# Side-chain chemistry at a nanobody interface with a DUF5678 protein

A surface that mixes charged and hydrophobic side chains asks a binder to cover the nonpolar patches without stranding charges away from water. The largely helical site on this bacterial DUF5678 domain-containing protein posed that problem for a series of nanobody variants. All structures and outcomes were predicted computationally, and none was measured.

Target sequence: MPKFKDYFNQMFKEHQELFFRFKLLNDDYGKDRQKYKAEFDEIGGQVVAIIKEWESKLCGHMEKGENAVFSSKLADKFWEEVRSYFPYIDLVGVQIKTVKL

Starting nanobody: QGQLVESGGGLVQPGGSLRLSCADAGSNISRYPMAWYRQAPGKERELVARIYVVGVTEYADFVKGRFTISRDNAKSTLYLQMNSLKPEDTAMYYCARNTGAGSGAYNYWGQGTRVTVSA

Numbering runs sequentially along each chain and follows no antibody scheme. In the starting nanobody's CDR1, R31 formed a salt bridge with target E80, while Y32 and P33 rested against target D76 and D90, respectively. In CDR2, Y52, V54 and V56 together covered target P87, Y88, D90, L91 and V94. In CDR3, R97 paired with target D76 and A101 lay against target W79. Each variant was made from, and compared with, the best nanobody so far, called the current lead.

## V54L and R97N

With V54L and R97N, the modelled interface deteriorated sharply. Binder V54 had contacted target P87 and Y88, and R97 had paired with target D76, but the variant could not be placed reliably. Extra bulk, lost charge or both may have been responsible.

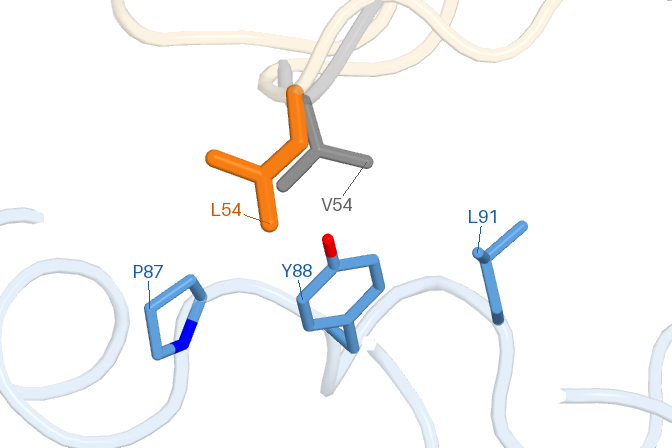
V54L is overlaid on the earlier pose near target P87, Y88 and L91, with the old side chain gray, the new one orange and target residues blue. The close-ups each come from a single predicted structure, whose polar contacts are dashed; the text counts only contacts that most of the models share.

## T99R

T99R left the modelled interface essentially unchanged. Threonine had no consistent partner, whereas arginine formed a salt bridge with target E55, lay against A75 and D76, and made a backbone hydrogen bond to R83. These additions brought no evident advantage, and the starting design remained the current lead.

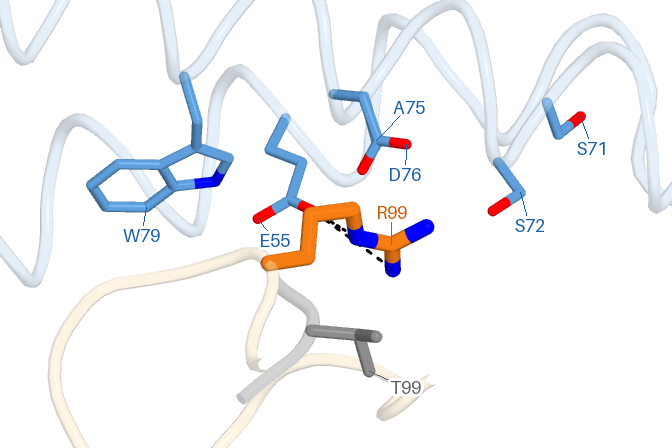
T99R is shown with target E55, A75 and D76.

## A101S and Y108W

The modelled interface held steady under A101S and Y108W. Serine, nearly as small as alanine, still met target W79, and either aromatic ring at binder position 108 only grazed target S72. Neither mutation was kept.

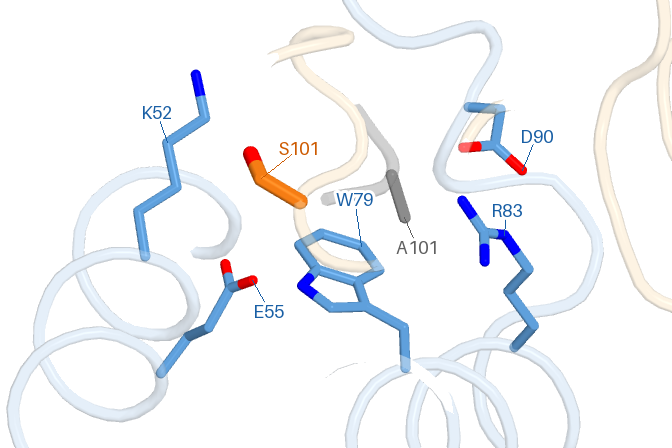
A101S appears beside target K52, W79 and D90.

## V54Y

V54Y caused the modelled interface to deteriorate. Valine's contacts with target P87 and Y88 gave way to an uncertain pose, suggesting that a large phenolic ring fitted poorly against this loop.

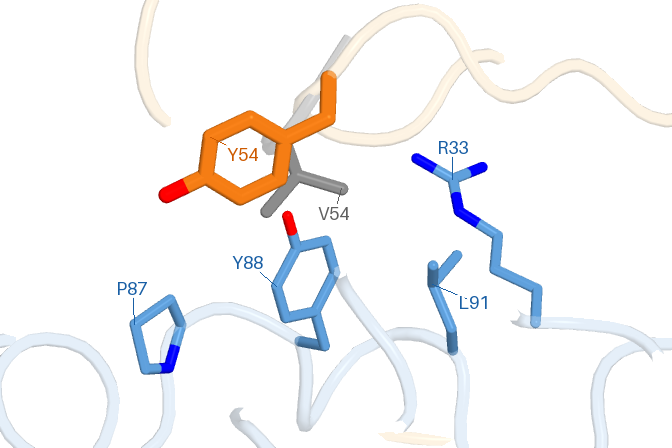
V54Y is drawn with target P87, Y88 and L91.

## V54I

With V54I, the modelled interface also deteriorated, and no dependable pose emerged. Isoleucine retains valine's branching and adds just one carbon, so the space beside target P87 and Y88 may have been tight.

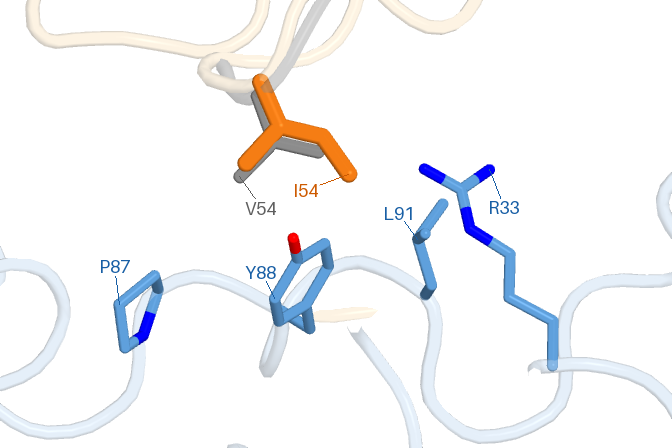
V54I is shown near target P87, Y88 and L91.

## P33D and A101R

Combining P33D with A101R made the modelled interface deteriorate greatly. Proline had rested on target D90 and alanine on target W79, whereas the variant had no trustworthy placement. Repulsion between aspartates and crowding by arginine were both plausible causes.

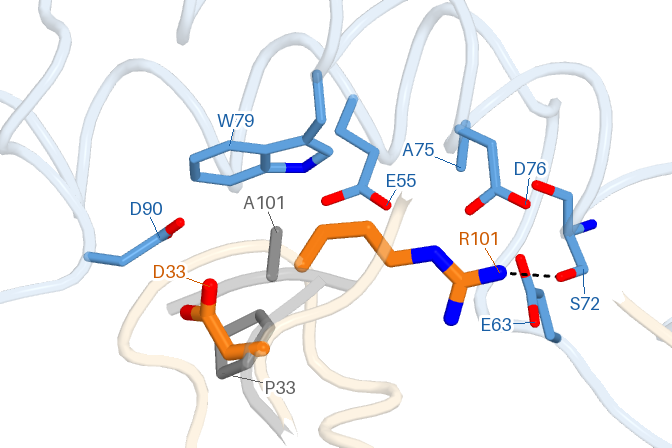
A101R and P33D appear with target E55, D76, W79 and D90.

## V53I and N98Q

With V53I and N98Q, the modelled interface improved. Isoleucine settled against target R83, which valine had only brushed, and glutamine lightly touched target R83 and D90, where asparagine had lacked a steady contact. Binder T99 gained packing with target A75 and a hydrogen bond to D76, although binder V54 lost target P87. The loops may have adjusted together, but neither mutation could be credited alone. Both entered the current lead.

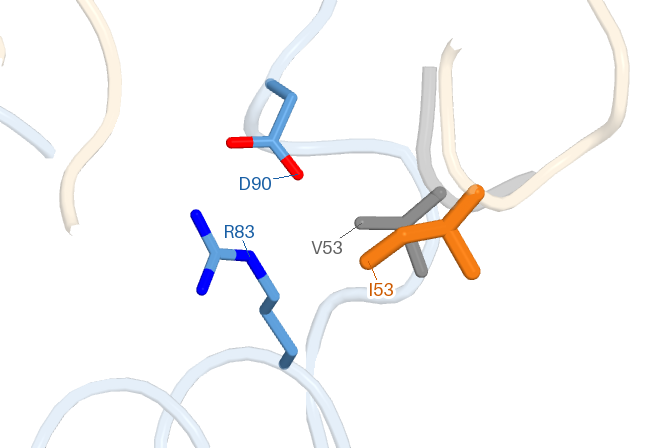
V53I is drawn beside target R83 and D90.

## T99R alongside I53 and Q98

In this background, T99R improved the modelled interface and was retained. Arginine gave up threonine's hydrogen bond to target D76, preserved the contacts with A75 and R83, and added packing on W79 and a salt bridge to E55. Its long, positively tipped chain plausibly suited this aromatic and acidic patch, although its earlier neutral result implied that the benefit depended on the surrounding binder residues.

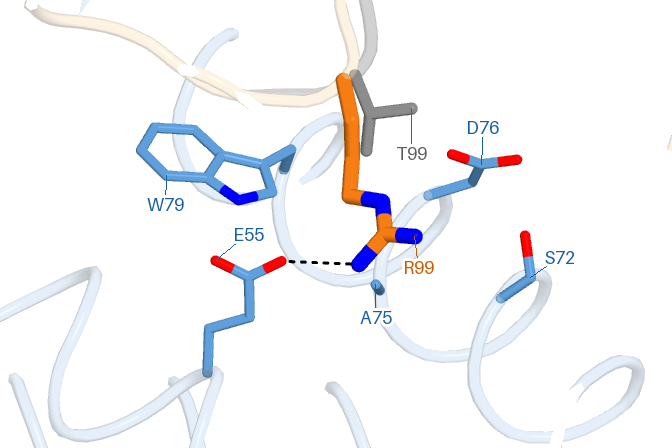
T99R appears among target E55, A75, D76 and W79.

## V54L and R99F

The modelled interface deteriorated severely with V54L and R99F, and no reliable pose remained. Phenylalanine could not reproduce arginine's salt bridge to target E55, while leucine enlarged the side chain that had met target Y88. Their effects could not be separated.

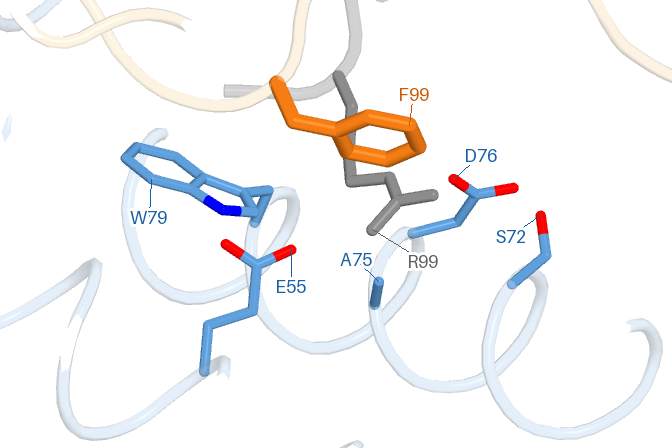
R99F is shown with target E55, A75 and W79.

## R31Y and I53W

R31Y with I53W produced a large deterioration in the modelled interface. Tyrosine lay against target E80, which arginine by then only skimmed, and tryptophan extended isoleucine's contact with target R83 to P87. Binder Y32, V54 and R99 also gained interactions, so the contacts did not explain the result.

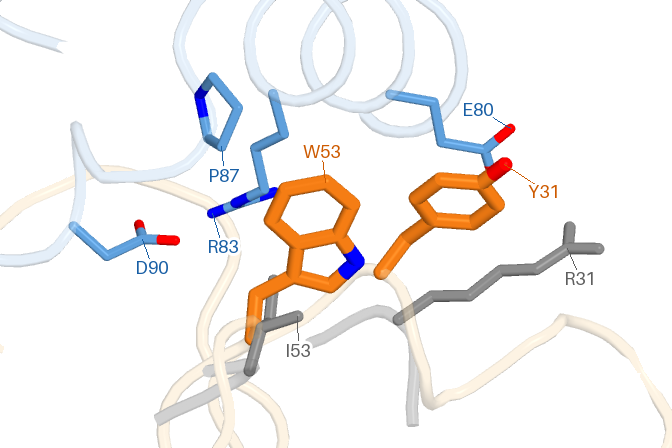
I53W and R31Y are drawn near target E80, R83 and P87.

## A101L

After A101L, the modelled interface deteriorated markedly. In the current lead, alanine nestled against target W79, I89 and D90, with a backbone hydrogen bond to K52. Leucine reached target V48 but lost I89, while binder R99 shifted from target E55 and A75 toward S72 and D76. The larger side chain may have disturbed the seating of CDR3.

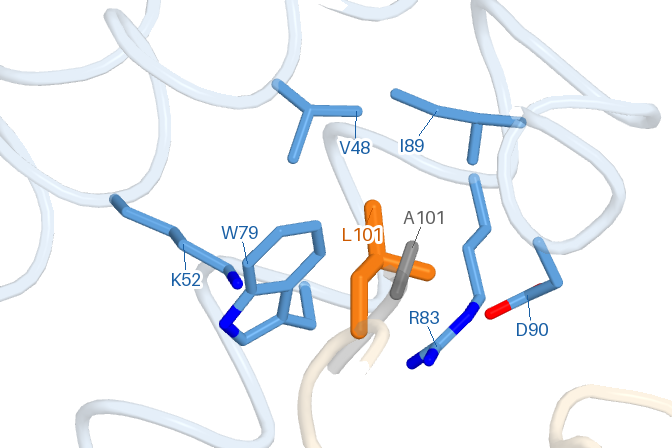
A101L appears among target V48, K52, W79 and I89.

## R31W and I53V

R31W and I53V together improved the modelled interface, and both were carried forward. Tryptophan replaced arginine's glancing contacts with packing across target E80, R83 and S84, plus a backbone hydrogen bond to R83. The restored valine touched that region only lightly. Binder Y32 gained contacts with target D76 and E80, while R99 lost its salt bridge to target E55. The broad indole may have suited the helix surface, though its contribution was not isolated.

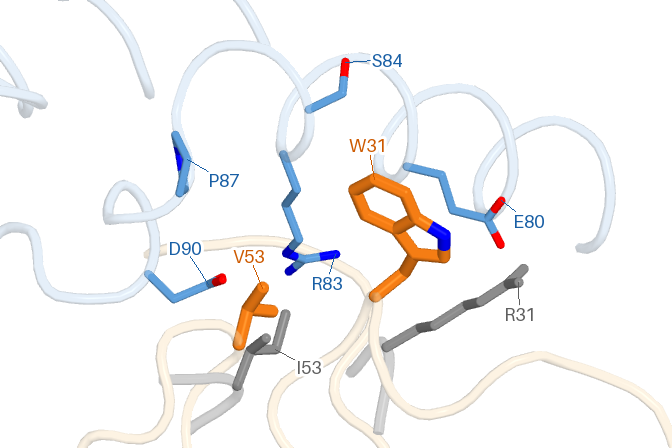
R31W and I53V are shown with target E80, R83, S84 and P87.

## W31N and V54P

Under W31N and V54P, the modelled interface deteriorated steeply. Asparagine kept only a faint contact with target R83, and proline exchanged target P87 for L91 while retaining Y88. Binder Y32 also lost its hydrogen bond to the backbone of target D76. Reduced helix coverage or a constrained CDR2 could have contributed.

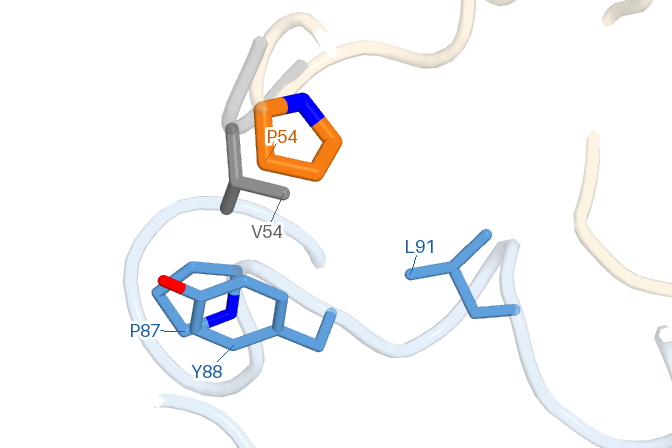
V54P is drawn beside target P87, Y88 and L91.

## P33L and Y108D

P33L and Y108D made the modelled interface deteriorate substantially, leaving the pose unresolved. Proline had met target D90, and tyrosine by then hydrogen-bonded to target S72 and D76. Leucine may have altered the shape of CDR1, while aspartate risked repulsion from target D76.

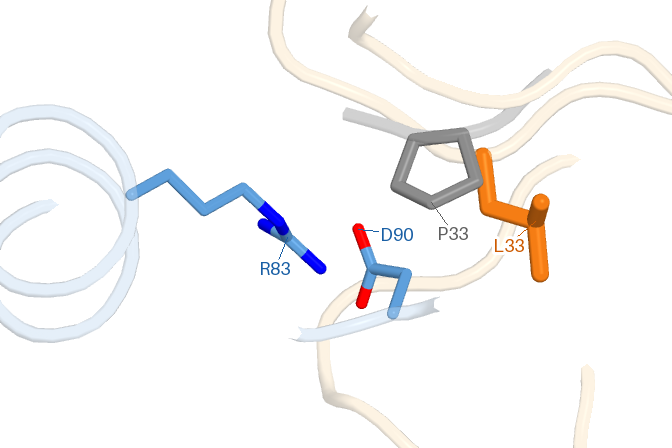
P33L appears near target R83 and D90.

## Y32W and R97E

A pronounced deterioration of the modelled interface followed Y32W and R97E. Tryptophan contacted target D76 and R83 but lacked tyrosine's hydrogen bonds to E80 and the D76 backbone. Glutamate forfeited arginine's salt bridge to target D76, and binder W31 lost packing against target R83 and S84. Together, the mutations probably disrupted the polar network along this helix.

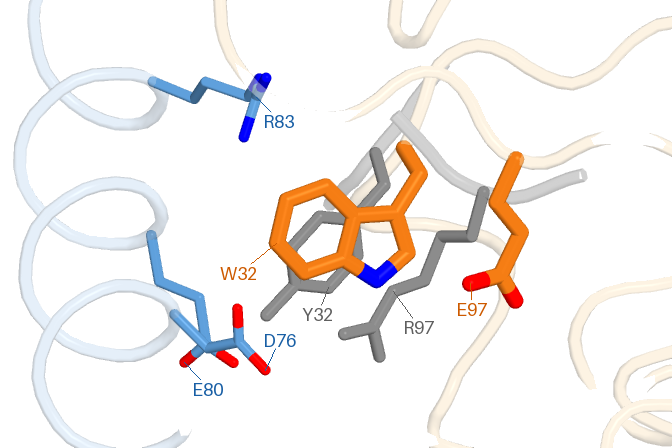
Y32W and R97E are shown with target D76, E80 and R83.

## A101L alongside W31 and V53

On this lead, A101L again caused the modelled interface to deteriorate. Leucine kept alanine's packing partners and added target V48, but the backbone hydrogen bond to K52 disappeared, and binder R99 lost target A75. Both leucine variants thus suggested that bulk here unsettled neighbouring CDR3 contacts.

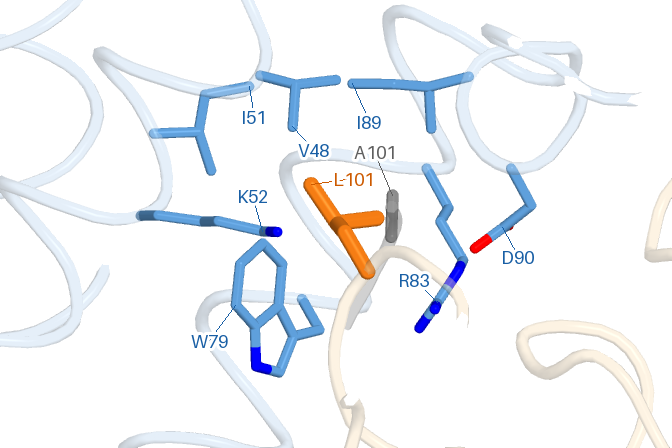
A101L is drawn with target V48, K52, W79 and I89.

## P33D

With P33D alone, the modelled interface deteriorated drastically, and no credible pose was obtained. Replacing the proline that lay against target D90 probably brought like charges together, and it also removed a backbone constraint. Every variant lacking this proline fared poorly, but only this one isolated the position.

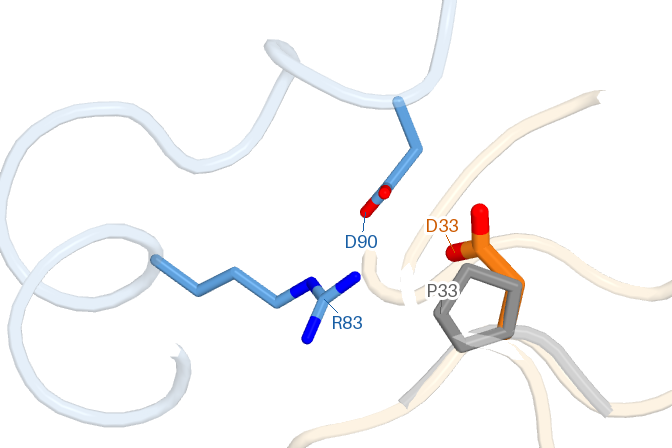
P33D is overlaid on the earlier pose beside target R83 and D90.

## R31W, N98Q and T99R combined

The best design carried R31W, N98Q and T99R, with position 53 returned to valine. Its modelled interface was greatly improved over the start and was predicted with moderate confidence.

Final nanobody: QGQLVESGGGLVQPGGSLRLSCADAGSNISWYPMAWYRQAPGKERELVARIYVVGVTEYADFVKGRFTISRDNAKSTLYLQMNSLKPEDTAMYYCARQRGAGSGAYNYWGQGTRVTVSA

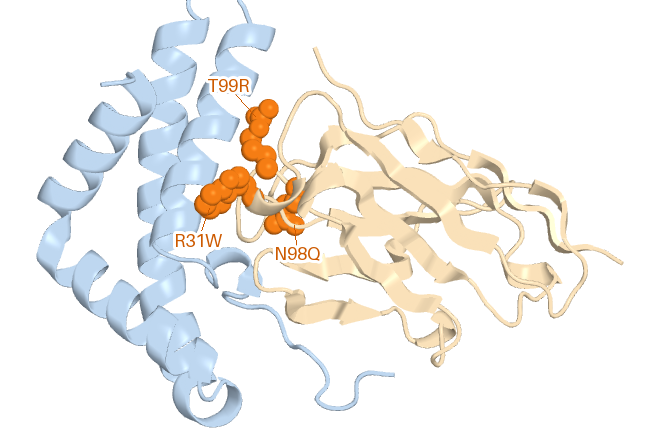
The final complex shows the target in pale blue and the binder in pale orange, with the R31W, N98Q and T99R side chains as orange spheres.

Along the target helix from S72 to S84, the predictions favored aromatic and positively charged binder residues. W31 covered target E80, R83 and S84, while Y32 and Y108 supplied hydrogen bonds around target D76. Binder R97 and R99 both paired with that aspartate, although R99 had helped only after Q98 arrived with the later-reverted I53.

Elsewhere, the predictions favored compact side chains: binder P33 against target D90, V54 against target P87 and Y88, and A101 against target W79, I89 and D90. Binder Y52 and V56 covered target L91, and S103 made a backbone hydrogen bond to target K52, but these three were never varied. The changes to avoid were larger residues at binder position 54, leucine at 101 and aspartate at 33, along with acidic residues at 97 and 108, for which the evidence came only from paired mutations.